# A nanobody against a Devosia PIN-domain protein

The target was a predicted nucleic-acid-binding protein from Devosia containing a PIN domain, possibly represented here by just one domain: MLGVDTNILVRFLADDDPVQTPLAIRLVGQEANHPYYVGLVVMAETYTVLTRVKKFPADRVISALRMVLRSDVFVVEDADIVREGLEDCERLGCGLADAIIARSHVARGCRATATFDIRAQRLDAMIAVEDCL

The starting nanobody (VHH) had 120 residues: QVQLVETGGGLVQAGGSLRLSCAASGNTSGIFTMGWFRQAPGKQRELVAAINVLGTEKYADSVKGRFTISRDNTKGSVYLQMNSLKPEDTAVYYCAALSASRRVGGRTYWGRGTQVTVSS

Co-folded model of the target and the binder:
């Protein structure tokens, strides 16, 4: 099984590079390699790059990553955590990385995750450092 | 196995508007780009507009500024708003979905088409 890096997924979804996007499309379209593995880090980085660097609207990025989760082309690490994390992004306006951190820590038995990030504290399982002291 | 169903075609006077809709059903899990092609009698099928899952749009030069493509990723639907229609827009309009298969031509799904007729 072959994995894909963040920039492969970004080039494929964003169609943003006249040299690398055609190569990414050809790679993703090779049925002999299906499915491609996509790690948690790659999903989180892809969300950040598309929303913060490429400036796509968050609702469109969420829809695109949901299609990655549904696709027979890809298999996503801890897909349920990513799917629930995308629901958090939609509902709360948080980043996918923060949602994955919070949910993966709870899945490992953490009661919550301490953070300084005020936007991340929109997540139920993210708490202010002050509240842990 | 993807099925595409076009609706919204018909007869319209020059300068008028039509809105085409395309619904996708079946196994749509590998389809990241959808679009519209058209074919007039005696002509080759040509791209009209395409849209990817992030909303990036592409248009044929002959329709820029008059046609707008849009997509609902939740429904798997694609739409074509056609304004300022001209007699040369008369054609059968086909919805298309591009699979992420390496055999793009063999994995392009086509609808049955809907007739658009623009009278002068």

The site centred on a largely helical, hydrophobic surface. Binder F32, in CDR1, lay against target F12, L13, M67 and V68, while L54, in CDR2, sat among target L13, A14, L50, F56, V61 and A64. Target loops supplied a polar rim, with D15 beside CDR2, S71 and D72 near CDR1, and E31 and H34 toward CDR3.

All structures and binding effects described here were computed, and none was measured experimentally. Residues are numbered sequentially along each chain, without an antibody scheme. Each candidate was made from and compared with the reference, the best design up to that point.

## CDR1 and CDR3 at the edge of the site

The first candidate carried G30N in CDR1, and predicted affinity rose sharply. Glycine had only grazed target S71, whereas asparagine hydrogen-bonded to both S71 and D72. Its short amide probably suited the hydroxyl and carboxylate of this loop. Binder R102 and R103 also settled against target G29 and E31, respectively. This candidate became the reference.

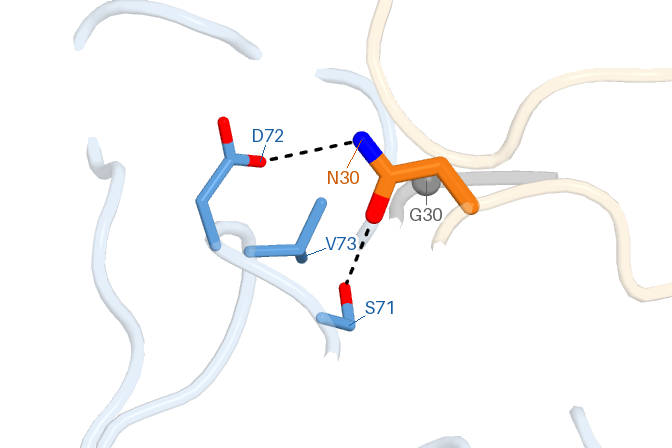
G30N is shown beside target S71, D72 and V73, with the old side chain gray, the new one orange and target residues blue. These views use one predicted model apiece and draw its polar contacts as dashes; some don't hold up in repeat predictions, and the text doesn't count them.

A100S, in CDR3, ranked worse and was dropped. Alanine had rested against target F12, but serine only skimmed it and its neighbours, suggesting that a hydroxyl was poorly suited to this nonpolar spot. Binder R103 also lost its salt bridge to target E31, although framework N73 gained a hydrogen bond to target S63.

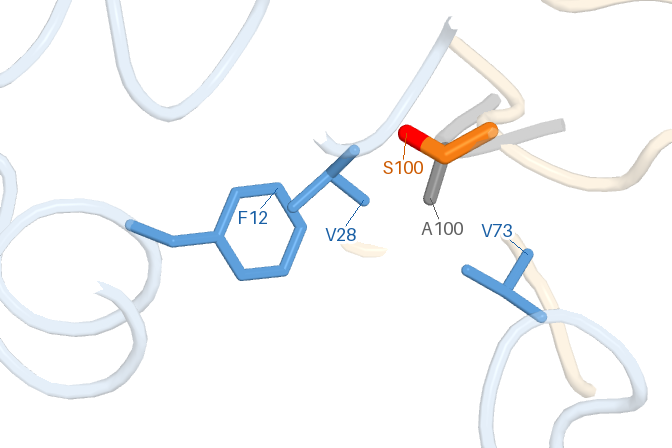
A100S is shown with target F12, V28 and V73.

## The hydrophobic centre

With F32P, L54M and S101E together, predicted affinity fell steeply, and the nanobody could not be placed reliably on the target. In the reference, binder F32 and L54 covered the hydrophobic centre, while S101 lay lightly against target H34 and V73. Removing the ring, reshaping the leucine or bringing an acid near target E31 could each have hurt. None was kept.

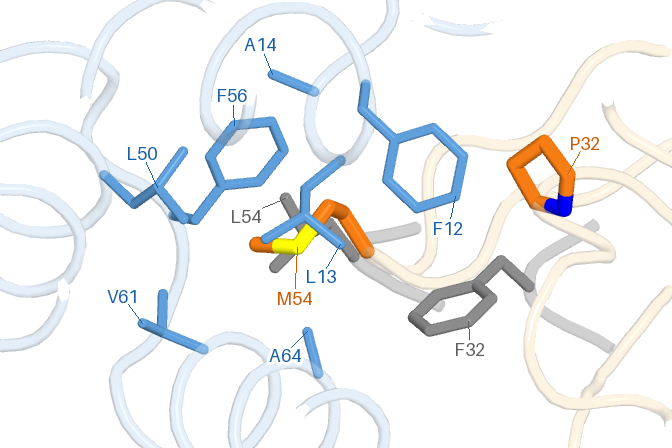
L54M and F32P are shown with target F12, L13, A14, L50, F56, V61 and A64.

The CDR1 combination T28Y, I31Q and F32S ranked far worse, gave no dependable binding geometry and was discarded. Binder T28 and I31 had only brushed target M67, so the loss of the well-packed F32 ring was the likeliest cause, though it was not tested alone.

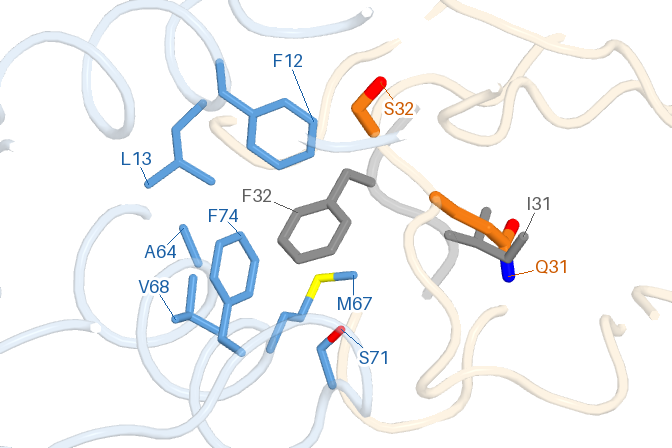
F32S and I31Q are shown with target F12, L13, A64, M67, V68, S71 and F74.

## The CDR3 and CDR2 flanks

Next came R107Y in CDR3, and predicted affinity rose. Neither side chain made a lasting contact with the target. Binder R102 left target G29, and binder R103 gave up its packing and salt bridge with target E31, so the contacts did not explain the gain. Y107 was carried forward alongside N30.

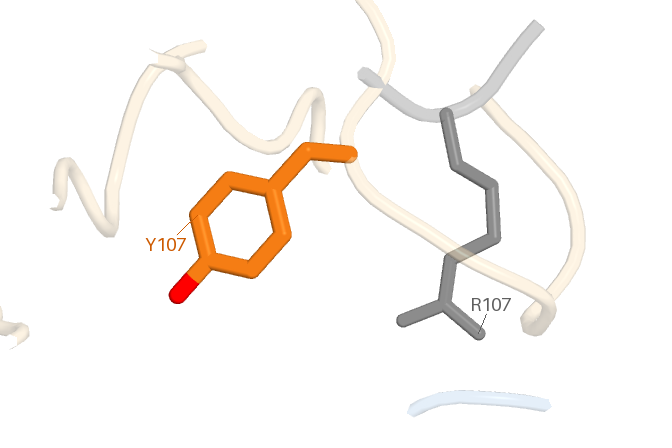
R107Y is shown with the old binder laid onto the new pose and no target residue near enough to draw.

A100S was tried on this new reference and ranked far worse. Serine again loosened the contact with target F12, even as binder N30 gained a hydrogen bond to the backbone of target D72. Seen in two backgrounds, the loss pointed to a preference for a nonpolar side chain, and alanine stayed.

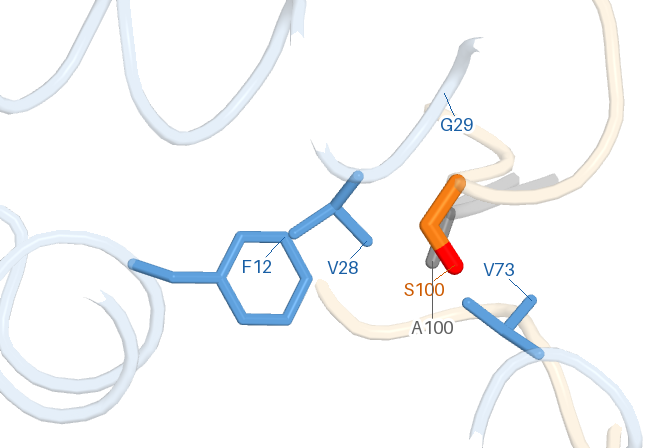
A100S is shown with target F12, V28, G29 and V73.

Combining N52S, L54R and K58R in CDR2 brought a large fall in predicted affinity and left the pose uncertain. In the reference, which was retained, binder N52 hydrogen-bonded to the backbone of target L13, and binder K58 paired with target D15. Putting a charge into the leucine's hydrophobic pocket was plausibly costly, but disturbing either polar contact could have contributed.

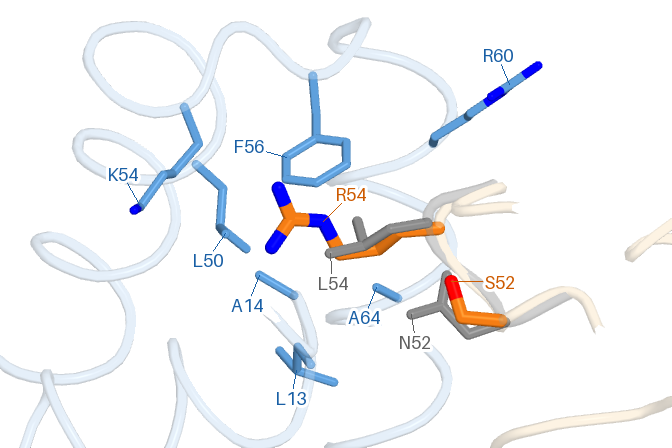
L54R and N52S are laid onto the earlier design's pose, beside target L13, A14, L50, K54, F56, R60 and A64.

The CDR3 mutation S101G ranked worse and was set aside. Both residues made only glancing contact with target G29, E31, H34 and V73, so the interface offered no explanation. Glycine may have made the loop too flexible.

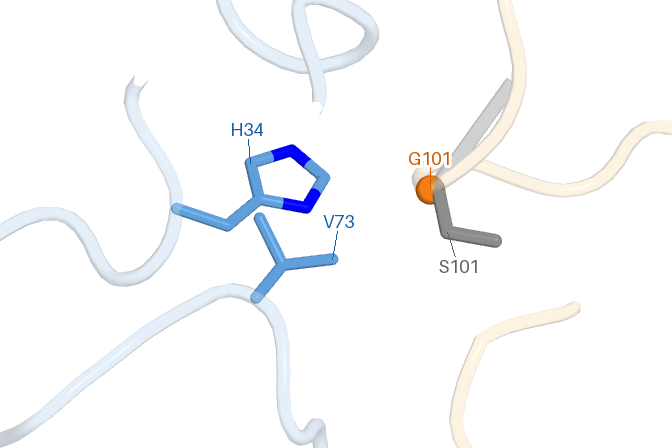
S101G is shown with target H34 and V73.

## The acidic rim and adjoining pockets

Predicted affinity rose when S29R, T56V and S101R were introduced together. Binder R101 formed salt bridges with target E31 and D72 and lay against H34, reaching acids that serine had left unpaired. Binder V56 packed against target F56, which the more polar threonine had scarcely reached. Binder residue 29 shifted from target R70 to S71 and D72, while binder N30 gained a bond to the D72 backbone and A100 eased away from target F12. Charge complementarity was an attractive explanation, but this candidate could not separate the mutations. All three entered the reference.

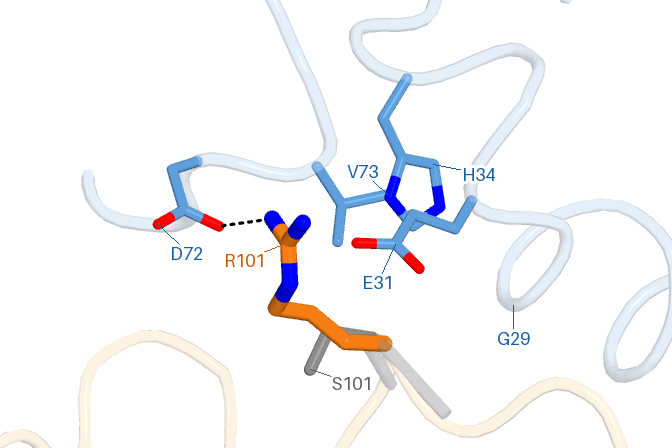
S101R is shown with target G29, E31, H34, D72 and V73.

N30M ranked far worse and was rejected. Methionine still touched target S71 but could not reproduce the amide's hydrogen bonds to S71 and D72. Binder R29 also lost its hold on those residues, and binder F32 lost target V68, suggesting that asparagine helped seat the surrounding loop.

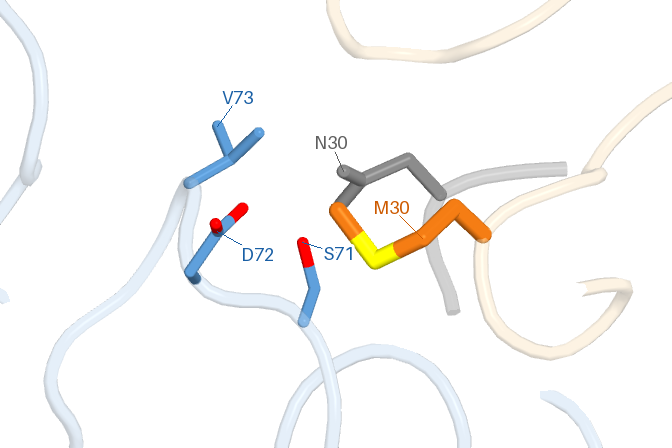
N30M is shown with target S71, D72 and V73.

With A100W, predicted affinity fell markedly. Tryptophan packed widely, against target F12, M67, V68, S71, V73 and F74, but CDR1 already used much of that surface. Binder F32 lost target M67, binder R29 lost target S71, and binder N30 lost its bond to the backbone of target D72. The indole seemed to crowd its neighbours, and alanine was retained.

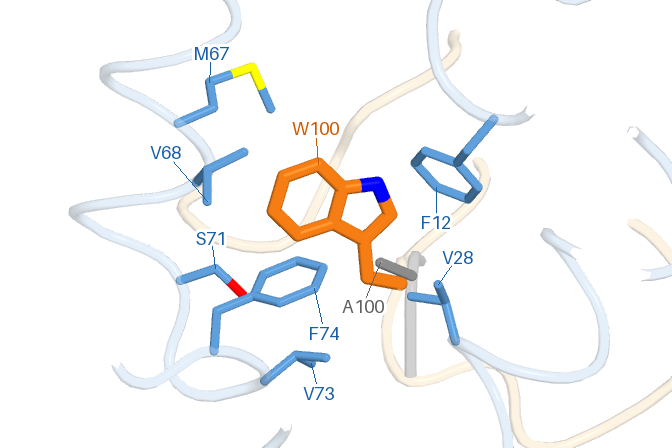
A100W is shown with target F12, V28, M67, V68, S71, V73 and F74.

A candidate bearing R29M, V56F and K58T ranked far worse. Binder T58 could not maintain the salt bridge to target D15, the new phenylalanine lost valine's packing against target F56, and binder M29 held only target D72. Binder L54 also slipped from target R60, although A100 and R103 picked up target F12 and R26, respectively. A weakened CDR2 flank was a reasonable reading, and the reference stood.

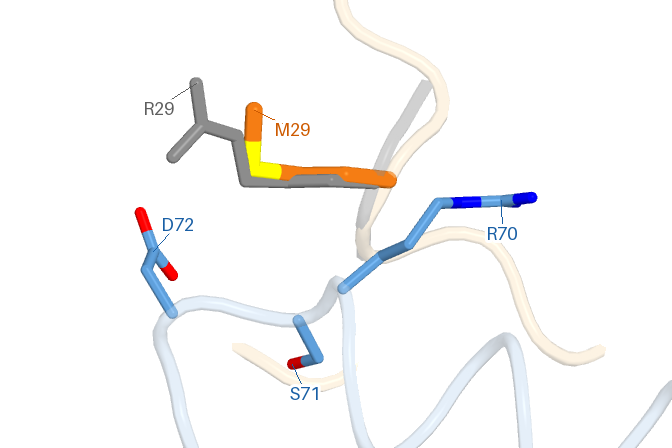
R29M is shown with target R70, S71 and D72.

For F32Y, R101K and R103S, predicted affinity fell. Tyrosine packed against target F12 and hydrogen-bonded to its backbone, but gave up phenylalanine's broader contacts. Lysine kept the salt bridge to target D72 without the one to E31. Serine lost the backbone hydrogen bond that binder R103 had made to target G29, along with its packing against G29 and Q30. Any of these losses could have mattered, and none of the mutations was kept.

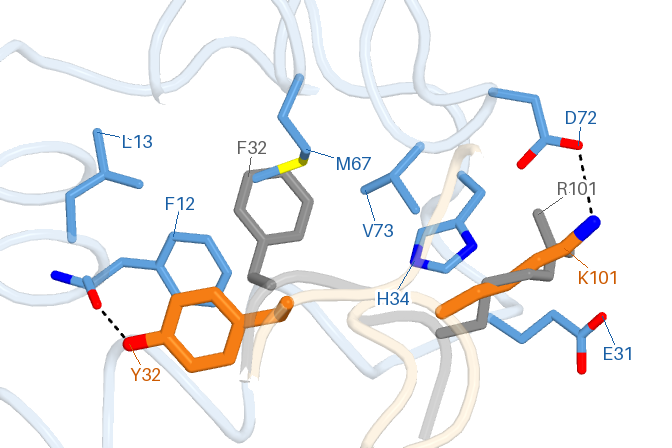
F32Y and R101K are shown with target F12, L13, E31, H34, M67, D72 and V73.

N30L ranked far worse, so asparagine remained. Like methionine, leucine rested on target S71 without the hydrogen bonds, and binder R29 and F32 shed the same contacts as before. A new bond from the backbone of binder L54 to target R60 did not compensate. Hydrophobic bulk appeared to be no substitute for the amide.

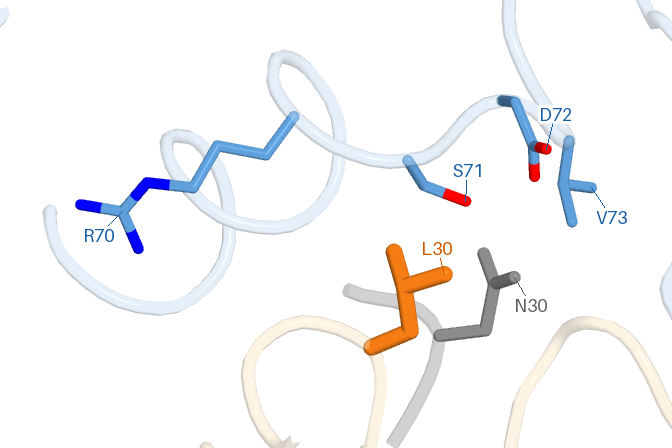
N30L is shown with target R70, S71, D72 and V73.

Replacing three binder arginines through R29S, R101G and R103L made predicted affinity fall sharply. Glycine lost the salt bridges to target E31 and D72, leucine made no stable contact, and serine only brushed target M67, R70 and S71. Removing positive charge beside the acidic rim probably contributed, and the reference was unchanged.

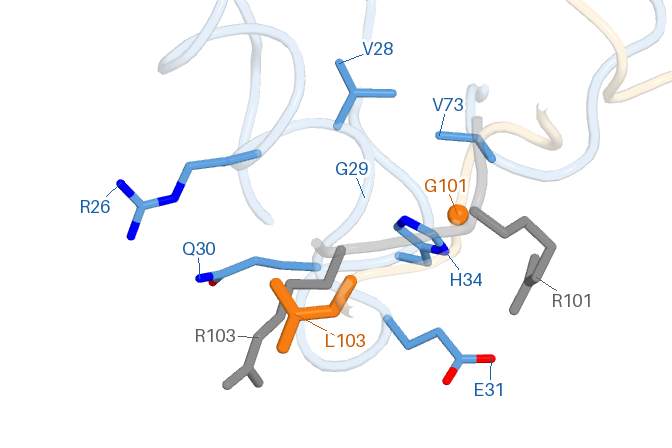
R101G and R103L are shown with target R26, V28, G29, Q30, E31, H34 and V73.

R29S alone left predicted affinity about level and was not adopted. Serine returned to target R70 in place of arginine's contacts with S71 and D72. This tolerance suggested that the preceding fall came mainly from binder positions 101 or 103, and the earlier rise from T56V, S101R or both.

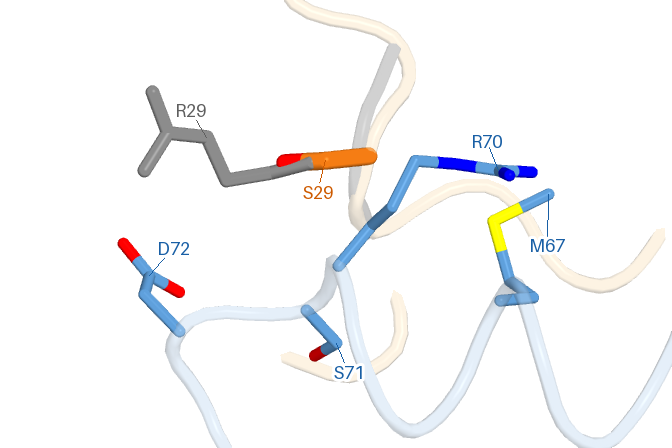
R29S is shown with target M67, R70, S71 and D72.

## The interface as a whole

The best design carried S29R, G30N, T56V, S101R and R107Y. It ranked far better than the start and had a confidently predicted interface.

Its sequence was: QVQLVETGGGLVQAGGSLRLSCAASGNTRNIFTMGWFRQAPGKQRELVAAINVLGVEKYADSVKGRFTISRDNTKGSVYLQMNSLKPEDTAVYYCAALSARRRVGGYTYWGRGTQVTVSS

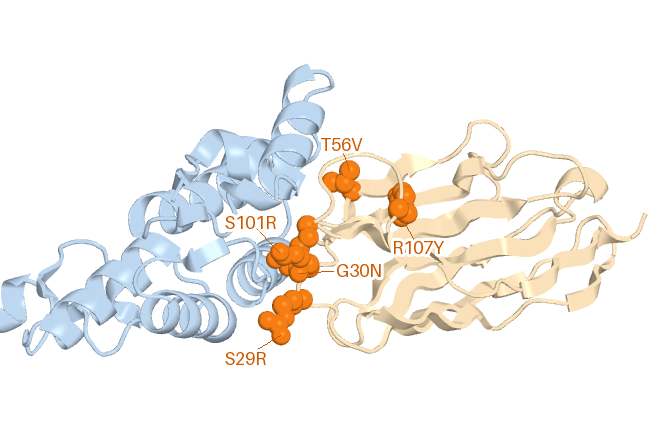
The final complex is shown with the target pale blue, the binder pale orange and side chains that differ from the start as orange spheres.

The predictions favored a binder that covered the hydrophobic centre and matched the polar rim. At the centre, that meant keeping binder F32 and L54, although they were changed only alongside other residues. The clearest single preference was for asparagine at binder position 30, hydrogen-bonding to target S71 and D72. On one flank, the favored design paired binder R101 with target E31 and D72 and laid binder R103 along target G29. On the other, binder N52, V56 and K58 met the target's L13 backbone, F56 and D15, respectively. Binder position 29 accepted serine or arginine, and tyrosine was preferred at 107 for no visible reason.

The predictions argued against hydrophobic replacements at binder position 30, glycine at 101, and either a hydroxyl or a bulky ring in place of A100. They also disfavored combinations that disturbed the central hydrophobic pair or removed the positive charges facing the target's acids.